A nanobody against an SRPBCC family protein

The target is an SRPBCC family protein from a Chloroflexota bacterium, possibly one domain of a longer chain.

Target sequence: MRIHALRPLVVDIAAPQALVFEMASATTGTLPGSPPHSAELLERDGDDLIVRYRTPAFVTELVLVERVRLYPPDRIEYEVLDGPLDHVQEFLFFEAVDPHHTRVRYEGVVGSGRALVGTLIARWIAVPAYDRFMRRQLAALKVAAEARAIRTRRFRRPDAA

Starting nanobody: QVQLVESGGGLVQAGGSLRLSCAASGIDFRFYSFAWYRQDPGKQRALVARIYRNGYAYYDDSVKGRFTISRDNAKNTVHLQMNSLKPEDTAVYYCNAKEFNDGQQYWGQGTQVTVSS

The predicted pose of the binder on its target:
């Protein structure tokens, strides 16, 4: 199996860590400005989720089933259980820069255990597709979380963490 | 061409164990998730356990801790170890293979499991 790093992304969000995490961990709907997709919660065992994602892909629909592990408020781990690639693992890390600012970092890897063709698909199609999708997703999260943080700030207690 | 052949069903007393096997041929086993379903008379097939391509296993609440699903990619087989069997576990059990991306599904013929008091 050959492993290809996904492009790391960092987004600074003017919102509290817990709020950003809550919005990022939601399994329903799409945020305004996010790429088209749907998410369906299949199973839940506490903070261990199985989610089906459907994304339009040219003339068909790409379907992934992922294990999503939540570690509030610090990180989310994603592992593809079923998908076109043999191995996909992704991470979102949430760091409070201060009580009103969160740094979100995205990292991941994709792999193919199938012949040379699978390696070329991973490198030239999958890695750029993940990068484009995640850039838009994180930008949408930033806009939505900052808007919500402004509304929440007017009524929040000083020690809410 | 594609075949799923179940074996290991039968009659067993309550508290006993059975091991179901499903041999798959005609597919690239590594591209499929596998599941065991049960069917009661007059009802739709219900998921009992699923094992994903990477080996992660999901279980219905009624069988957690008693049943174990496993896959052997080298032998193209899926197993369901059924322990602490109850009369309520009596059903026809079906092996199911599902390709990623909600593609083709294949079903076995089913194997009867009967648990007597």
């Amino acid at each position: 199996m050959r492993i290809h790093a996904l492009r790391p992304l960092v987004v600074d969000i003017a919102a509290p860590q817990a709020l950003v995490f809550e919005m990022a961990s939601a399994t329903t709907g799409t945020l305004p400005g996010s790429p088209p997709h749907s998410a369906e919660l299949l199973e839940r065992d506490g903070d261990d989720l199985i989610v089906r994602y459907r994304t339009p892909a040219f003339v068909t629909e790409l379907v992934l089933v992922e294990r999503v592990r939540l570690y509030p408020p610090d990180r989310i781990e994603y592992e593809v259980l079923d998908g076109p690639l043999d191995h996909v693992q992704e991470f979102l890390f949430f760091e409070a820069v201060d009580p009103h600012h969160t740094r979100v970092r995205y990292e991941g890897v994709v792999g193919s255990g199938r012949a040379l063709v699978g390696t070329l698909i991973a490198r030239w199609i999958a890695v750029p597709a993940y990068d484009r999708f995640m850039r838009r997703q994180l930008a949408a999260l930033k806009v939505a979380a900052e808007a919500r943080a402004i509304r929440t700030r007017r009524f929040r207690r000083p020690d809410a963490a | 061409q594609v075949q799923l052949v179940e074996s290991g069903g039968g009659l067993v007393q309550a508290g006993g164990s059975l091991r179901l096997s499903c041999a798959a041929s005609g597919i690239d086993f590594r591209f499929y998730s596998f599941a065991w379903y049960r069917q009661d008379p007059g009802k739709q097939r219900a998921l009992v356990a699923r094992i994903y391509r990477n080996g992660y296993a999901y279980y219905d609440d009624s069988v957690k801790g008693r049943f174990t699903i496993s896959r052997d990619n080298a032998k193209n087989t899926v197993h369901l170890q059924m322990n602490s069997l109850k009369p309520e576990d009596t059903a026809v059990y079906y092996c199911n293979a599902k390709e990623f991306n909600d593609g083709q599904q294949y079903w076995g013929q089913g194997t009867q499991v009967t648990v007597s008091s």

The starting design, a 117-residue VHH, has no well-defined position on the target. Every structure and every statement about binding here is computed rather than measured. Each candidate is made from, and compared with, the best design so far, called the baseline. Edits are always to the binder, and numbering runs sequentially along each chain rather than by an antibody scheme.

1. Y52R, in CDR2, underperforms the start in silico. Neither the tyrosine nor the arginine version settles into a reliable pose, so there are no contacts to explain the difference. The starting design remains the baseline.

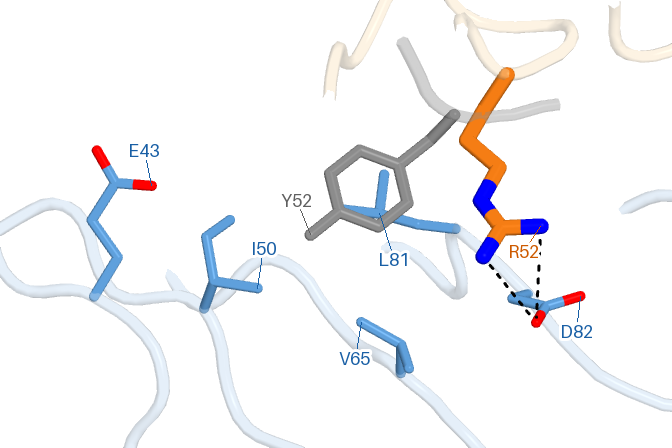
Y52R near target E43, I50, V65, L81 and D82, with the old side chain gray, the new one orange and target residues blue. Throughout, dashed lines are the polar contacts of just the one model drawn; a bond that most other predictions lack is treated as absent in the text.

2. Y56F/F100Y is more likely to bind, by the model, and becomes the baseline. A defined pose now appears. In CDR2, F56 rests against target R67 and L81, while in CDR3, Y100 lies on target D82, G83 and P84. Both positions stay aromatic, one losing a hydroxyl and the other gaining one. The ring at 56 plausibly suits the leucine and the hydrocarbon stem of the arginine, but neither edit can be credited alone.

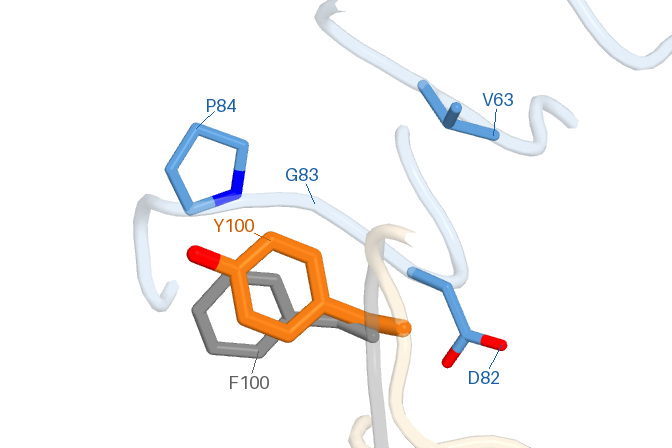
F100Y beside target V63, D82, G83 and P84.

3. Y58R/N101K/G103D outperforms the baseline in silico and replaces it. In CDR2, Y58 had a hydrogen bond to target E43; R58 forms salt bridges with both E43 and D45 and still leans on I50. In CDR3, N101 only grazed target V63, whereas K101 packs there and hydrogen-bonds through its backbone to target R54. D103 pairs with target R52, where glycine made no lasting contact.

Elsewhere, binder Y52 gains a hydrogen bond to target E43, binder N54 a backbone bond with L81, and binder Y100 contact with V63. Binder K64 loses its salt bridge to target D45, and binder K98 no longer sits near the like charge of target R52. Better charge matching is a likely explanation, though the three edits act together.

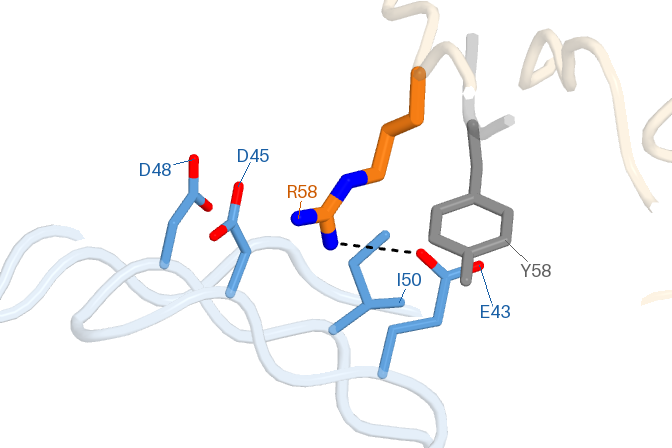
Y58R with target E43, D45, D48 and I50.

4. Y52F/K101D is far less likely to bind, by the model, and is discarded. No reliable pose survives. Phenylalanine lacks the hydroxyl that binder Y52 offers to target E43, and aspartate puts a short, charged group where the lysine lay against target V63. Either change could be responsible.

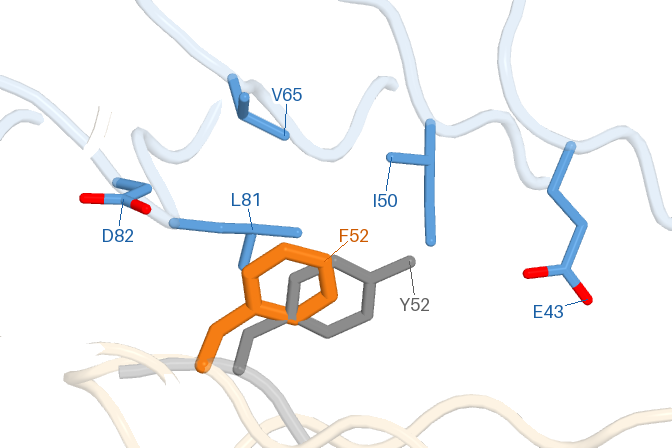
Y52F amid target E43, I50, V65, L81 and D82.

5. Y52V/F56W underperforms by a wide margin in silico, leaving the baseline as it is. The model can no longer place the binder. Valine has no hydroxyl for target E43 and probably cannot span I50, L81 and D82 as the tyrosine does. Tryptophan may also be too bulky for the place F56 occupies against target R67 and L81.

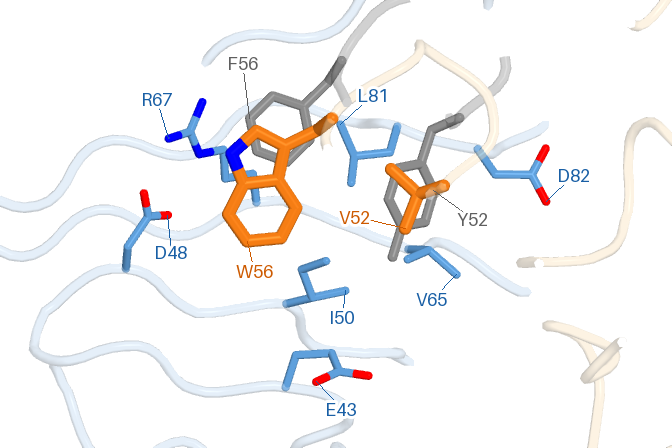
Y52V and F56W with target E43, D48, I50, V65, R67, L81 and D82.

6. Y52Q/N54D/F56W is much less likely to bind, by the model, and is set aside. The pose is again lost. Glutamine can donate a hydrogen bond but lacks the flat packing face of binder Y52. Binder N54 hydrogen-bonds to target E79, so an aspartate there would bring two negative charges together. With the larger ring at 56 also present, the causes cannot be separated.

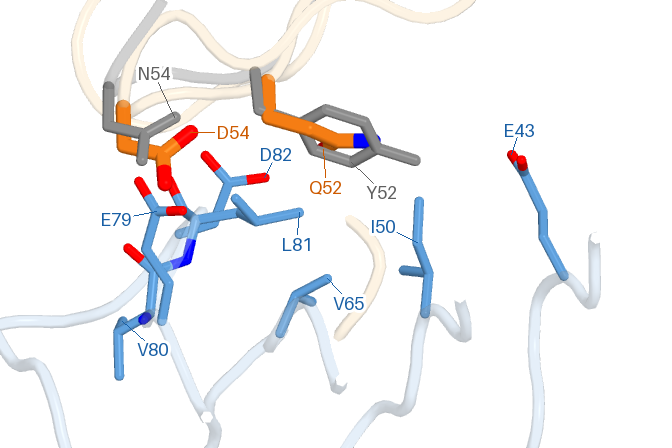
Y52Q and N54D, laid onto the earlier design's pose, near target E43, I50, V65, E79, V80, L81 and D82.

7. K101S underperforms in silico, so lysine stays. Serine only brushes target R54 and V63, where lysine had a backbone hydrogen bond and side-chain packing. The effect spreads: binder Y52 loses its bond to target E43, N54 its backbone bond with L81, and Y100 its contact with V63. Binder R58 adds packing on E43, but binder K98 again approaches the positive target R52. This single edit suggests that lysine at 101 helps seat both loops.

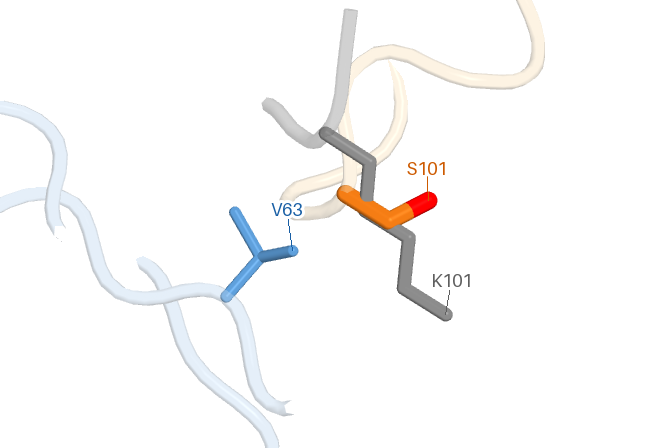
K101S next to target V63.

8. With N54E/R58V the binder is far less likely to bind, by the model, and the baseline holds. No dependable pose remains. Valine cannot replace the salt bridges from R58 to target E43 and D45, and glutamate brings negative charge to a position that bonded to target E79. Both edits appear to work against the acidic surface facing CDR2.

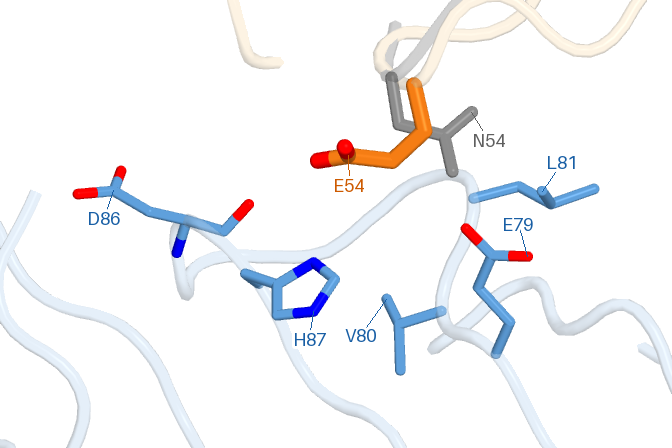
N54E near target E79, V80, L81, D86 and H87.

9. D102T, in CDR3, outperforms the baseline in silico and is carried forward. The aspartate made only glancing contact with target R52 and R54, and threonine makes no persistent contact at all. The contacts do not explain the gain, although an effect on the shape of the loop is possible.

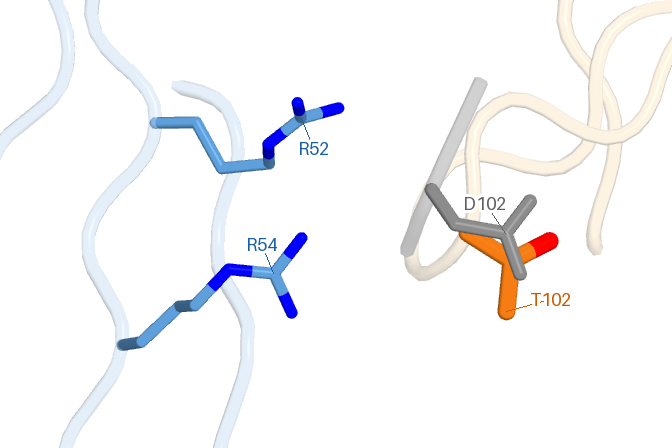
D102T with target R52 and R54.

10. Y100P/D103F underperforms severely in silico and is dropped. The binder has no settled position. Y100 had covered target V63, V65, D82 and G83 and made a backbone hydrogen bond to target R52. Proline removes the aromatic ring and constrains that backbone, while phenylalanine at 103 gives up the salt bridge to the same arginine. CDR3 thus probably loses two anchors at once.

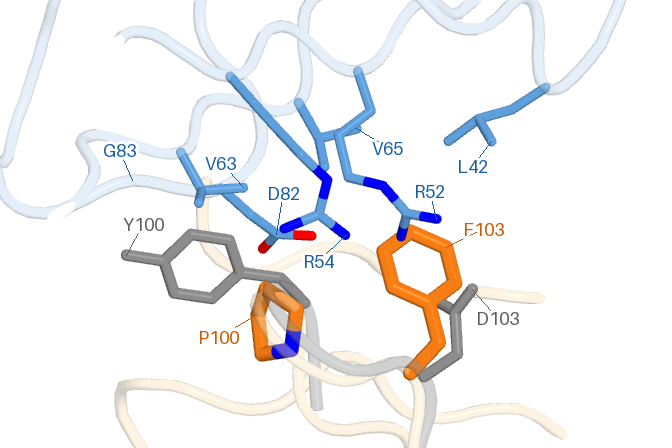
Y100P and D103F, laid onto the earlier design's pose, with target L42, R52, R54, V63, V65, D82 and G83.

11. Y52R/N54P/K101F is, by the model, much less likely to bind, and none of its edits is kept. It yields no reliable pose. Arginine replaces the tyrosine ring that lay on target I50, L81 and D82. Proline has no backbone NH, which may disrupt the pairing of binder position 54 with target L81. Phenylalanine displaces the lysine that rested on target V63, and the share of each edit is unknown.

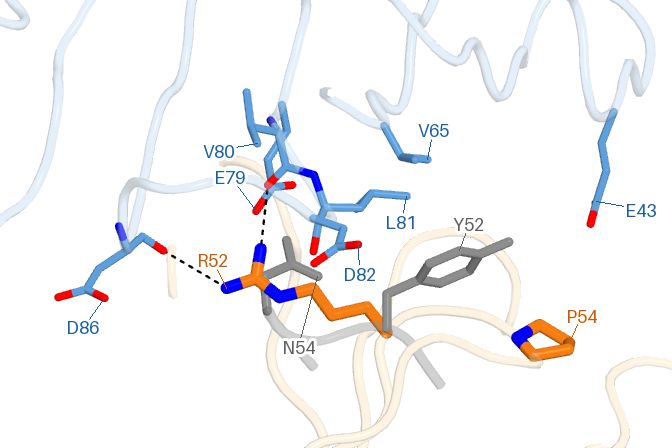
Y52R and N54P beside target E43, V65, E79, V80, L81 and D82, and D86.

12. N54S/E99N is more likely to bind, by the model, and becomes the baseline. Serine gives up the asparagine's hydrogen bonds to target E79 and the V80 backbone, yet keeps the backbone pairing and packing with L81. The lost bonds therefore seem dispensable. Position 99, in CDR3, has no stable target contact before or after, so the contacts reveal neither why the pair helps nor which edit matters.

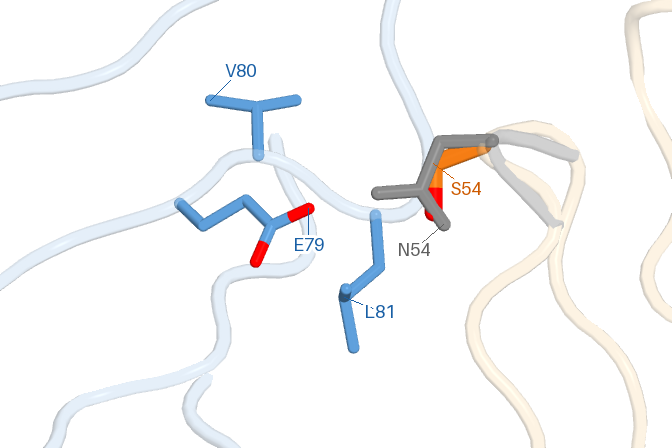
N54S alongside target E79, V80 and L81.

13. S54D/F56V/Y100G falls far short, underperforming in silico, and the baseline stands. The defined pose disappears. Valine shrinks the group resting on target R67 and L81, and glycine removes the side chain covering target V63, V65, D82 and G83. Aspartate also adds negative charge near target E79. Losing both aromatic rings is a plausible cause, though not an isolated one.

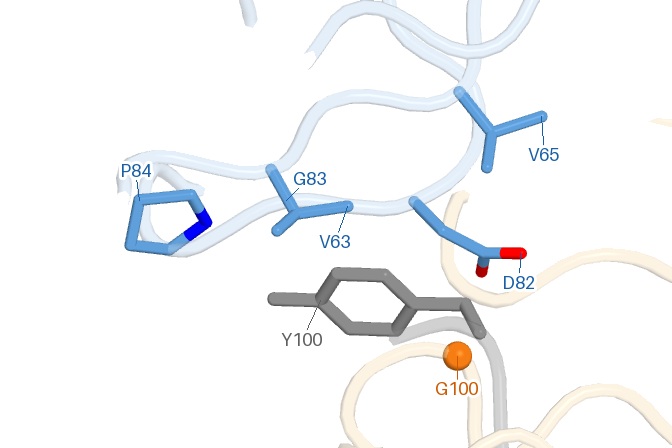
Y100G, laid onto the earlier design's pose, with target V63, V65, D82, G83 and P84.

14. S54R/R58Y/K101R is less likely to bind, by the model, and is not adopted. The arginine at binder 54 touches target L81 and D86 and bonds to the D86 backbone, but both it and binder R53 lose their backbone pairing with L81. Y58 merely packs on target E43, without the two salt bridges. R101 keeps the lysine's contacts and adds hydrogen bonds to target T60 and the E61 backbone. Binder F56 also reaches target I50, and binder K64 pairs with D45. These gains apparently do not repay what CDR2 loses.

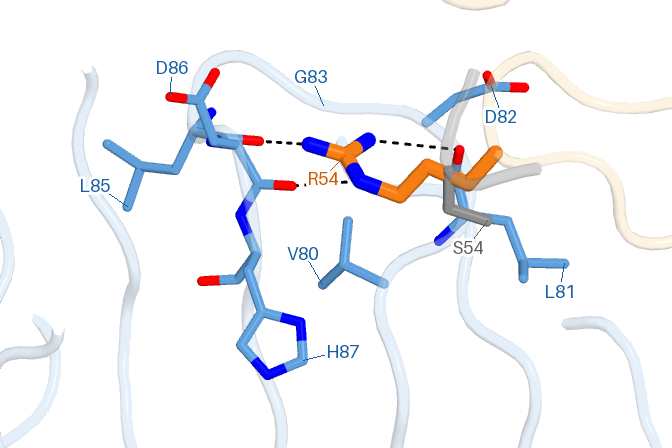
S54R with target V80, L81, D82, G83, L85, D86 and H87.

15. Y32F/F56Y/D103Y underperforms heavily in silico, so the baseline is unchanged. In CDR1, position 32 loses a faint contact with target D82. Y56 keeps its packing on target R67 and L81 and adds a hydrogen bond to R67. Y103 trades the salt bridge for packing and hydrogen bonds with target R52 and R54, and binder R53 gains a bond to the target L85 backbone. However, Y100 loses its backbone bond to target R52 and its contact with V65. The lost charge pair and the disturbed Y100 may outweigh the new hydrogen bonds.

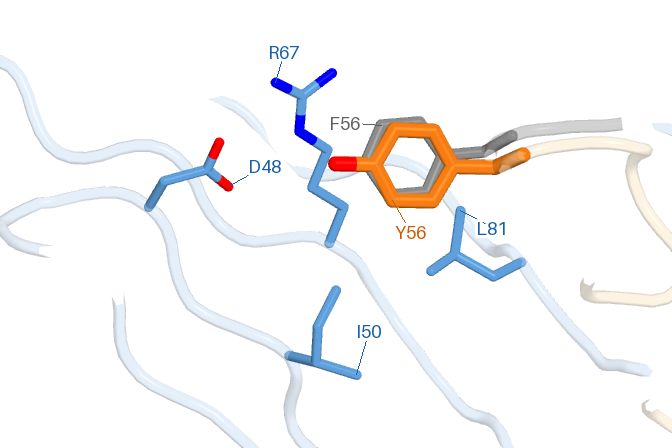
F56Y near target D48, I50, R67 and L81.

16. F56L/R58K/Y100R is far less likely to bind, by the model, and is rejected. Leucine still meets target R67 and L81. Lysine at 58, despite its positive charge, makes neither salt bridge and only skims target E43 and D48. R100 retains the backbone bond to target R52 and packing on D82, but leaves V63, V65 and G83. Binder Y52 also loses target I50, and binder R53 its backbone pairing with L81. Charge alone seems a poor substitute for the shapes of R58 and Y100.

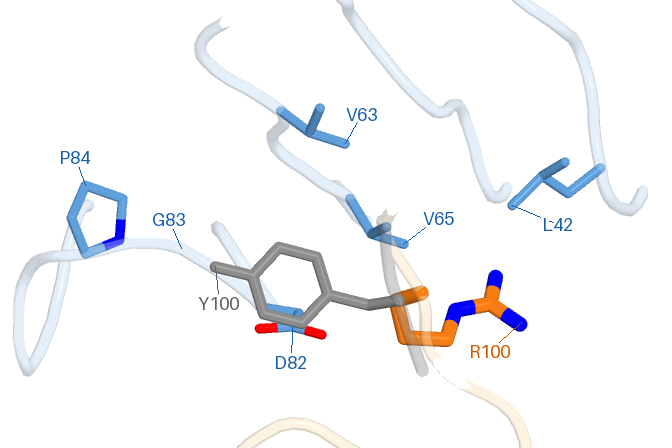
Y100R with target L42, V63, V65, D82, G83 and P84.

17. R58V/D103H strongly underperforms in silico and is not kept. The binder cannot be placed with confidence. Valine removes the salt bridges to target E43 and D45, and histidine lacks the negative charge that paired with target R52. The result fits an interface that relies on these charge pairs, without showing which matters more.

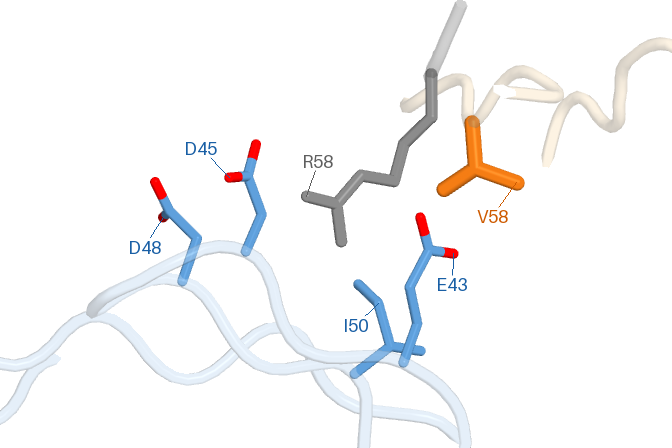
R58V near target E43, D45, D48 and I50.

The best design is candidate 12, which carries N54S/Y56F/Y58R/E99N/F100Y/N101K/D102T/G103D. By the model it is far more likely to bind than the start, and its interface is predicted with moderate confidence.

Final nanobody: QVQLVESGGGLVQAGGSLRLSCAASGIDFRFYSFAWYRQDPGKQRALVARIYRSGFARYDDSVKGRFTISRDNAKNTVHLQMNSLKPEDTAVYYCNAKNYKTDQQYWGQGTQVTVSS

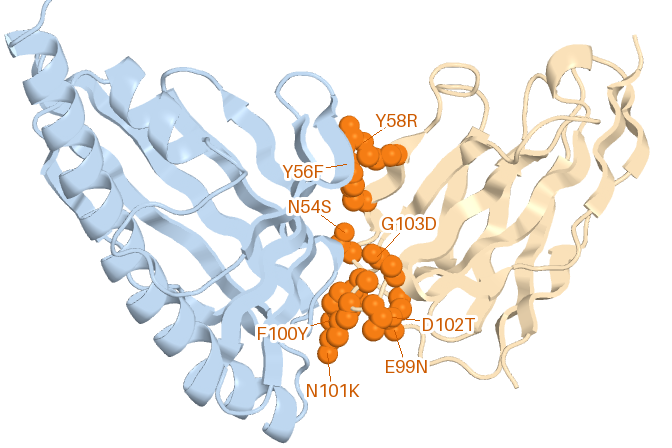
The final complex, with the target pale blue, the binder pale orange and side chains that differ from the start as orange spheres.

The site is mostly strand surface, with nonpolar residues flanked by charges, and CDR2 and CDR3 carry the interface. In CDR2, the predictions favor tyrosine at 52, bonding to target E43 and covering I50, L81 and D82; phenylalanine at 56, against target R67 and L81; and arginine at 58, pairing with target E43 and D45. Binder R53 bonds to the target's L81 to G83 stretch and forms a salt bridge with D86. Beside it, a small, neutral residue such as serine at 54 preserves backbone pairing with target L81.

In CDR3, the predictions favor tyrosine at 100 over target V63, V65, D82 and G83, lysine at 101 against target V63, and aspartate at 103 opposite target R52. Neutral residues at 99 and 102 accompany the gains without making stable contact.

The predictions disfavor acidic residues at binder 54, proline at 54 or 100, a shortened side chain at 101, and replacing the final aromatic rings or salt-bridging residues. Most of this evidence comes from combined edits, so it supports the overall pattern more firmly than any single position. In these models, extra hydrogen bonds do not make up for lost charge pairs and backbone pairing.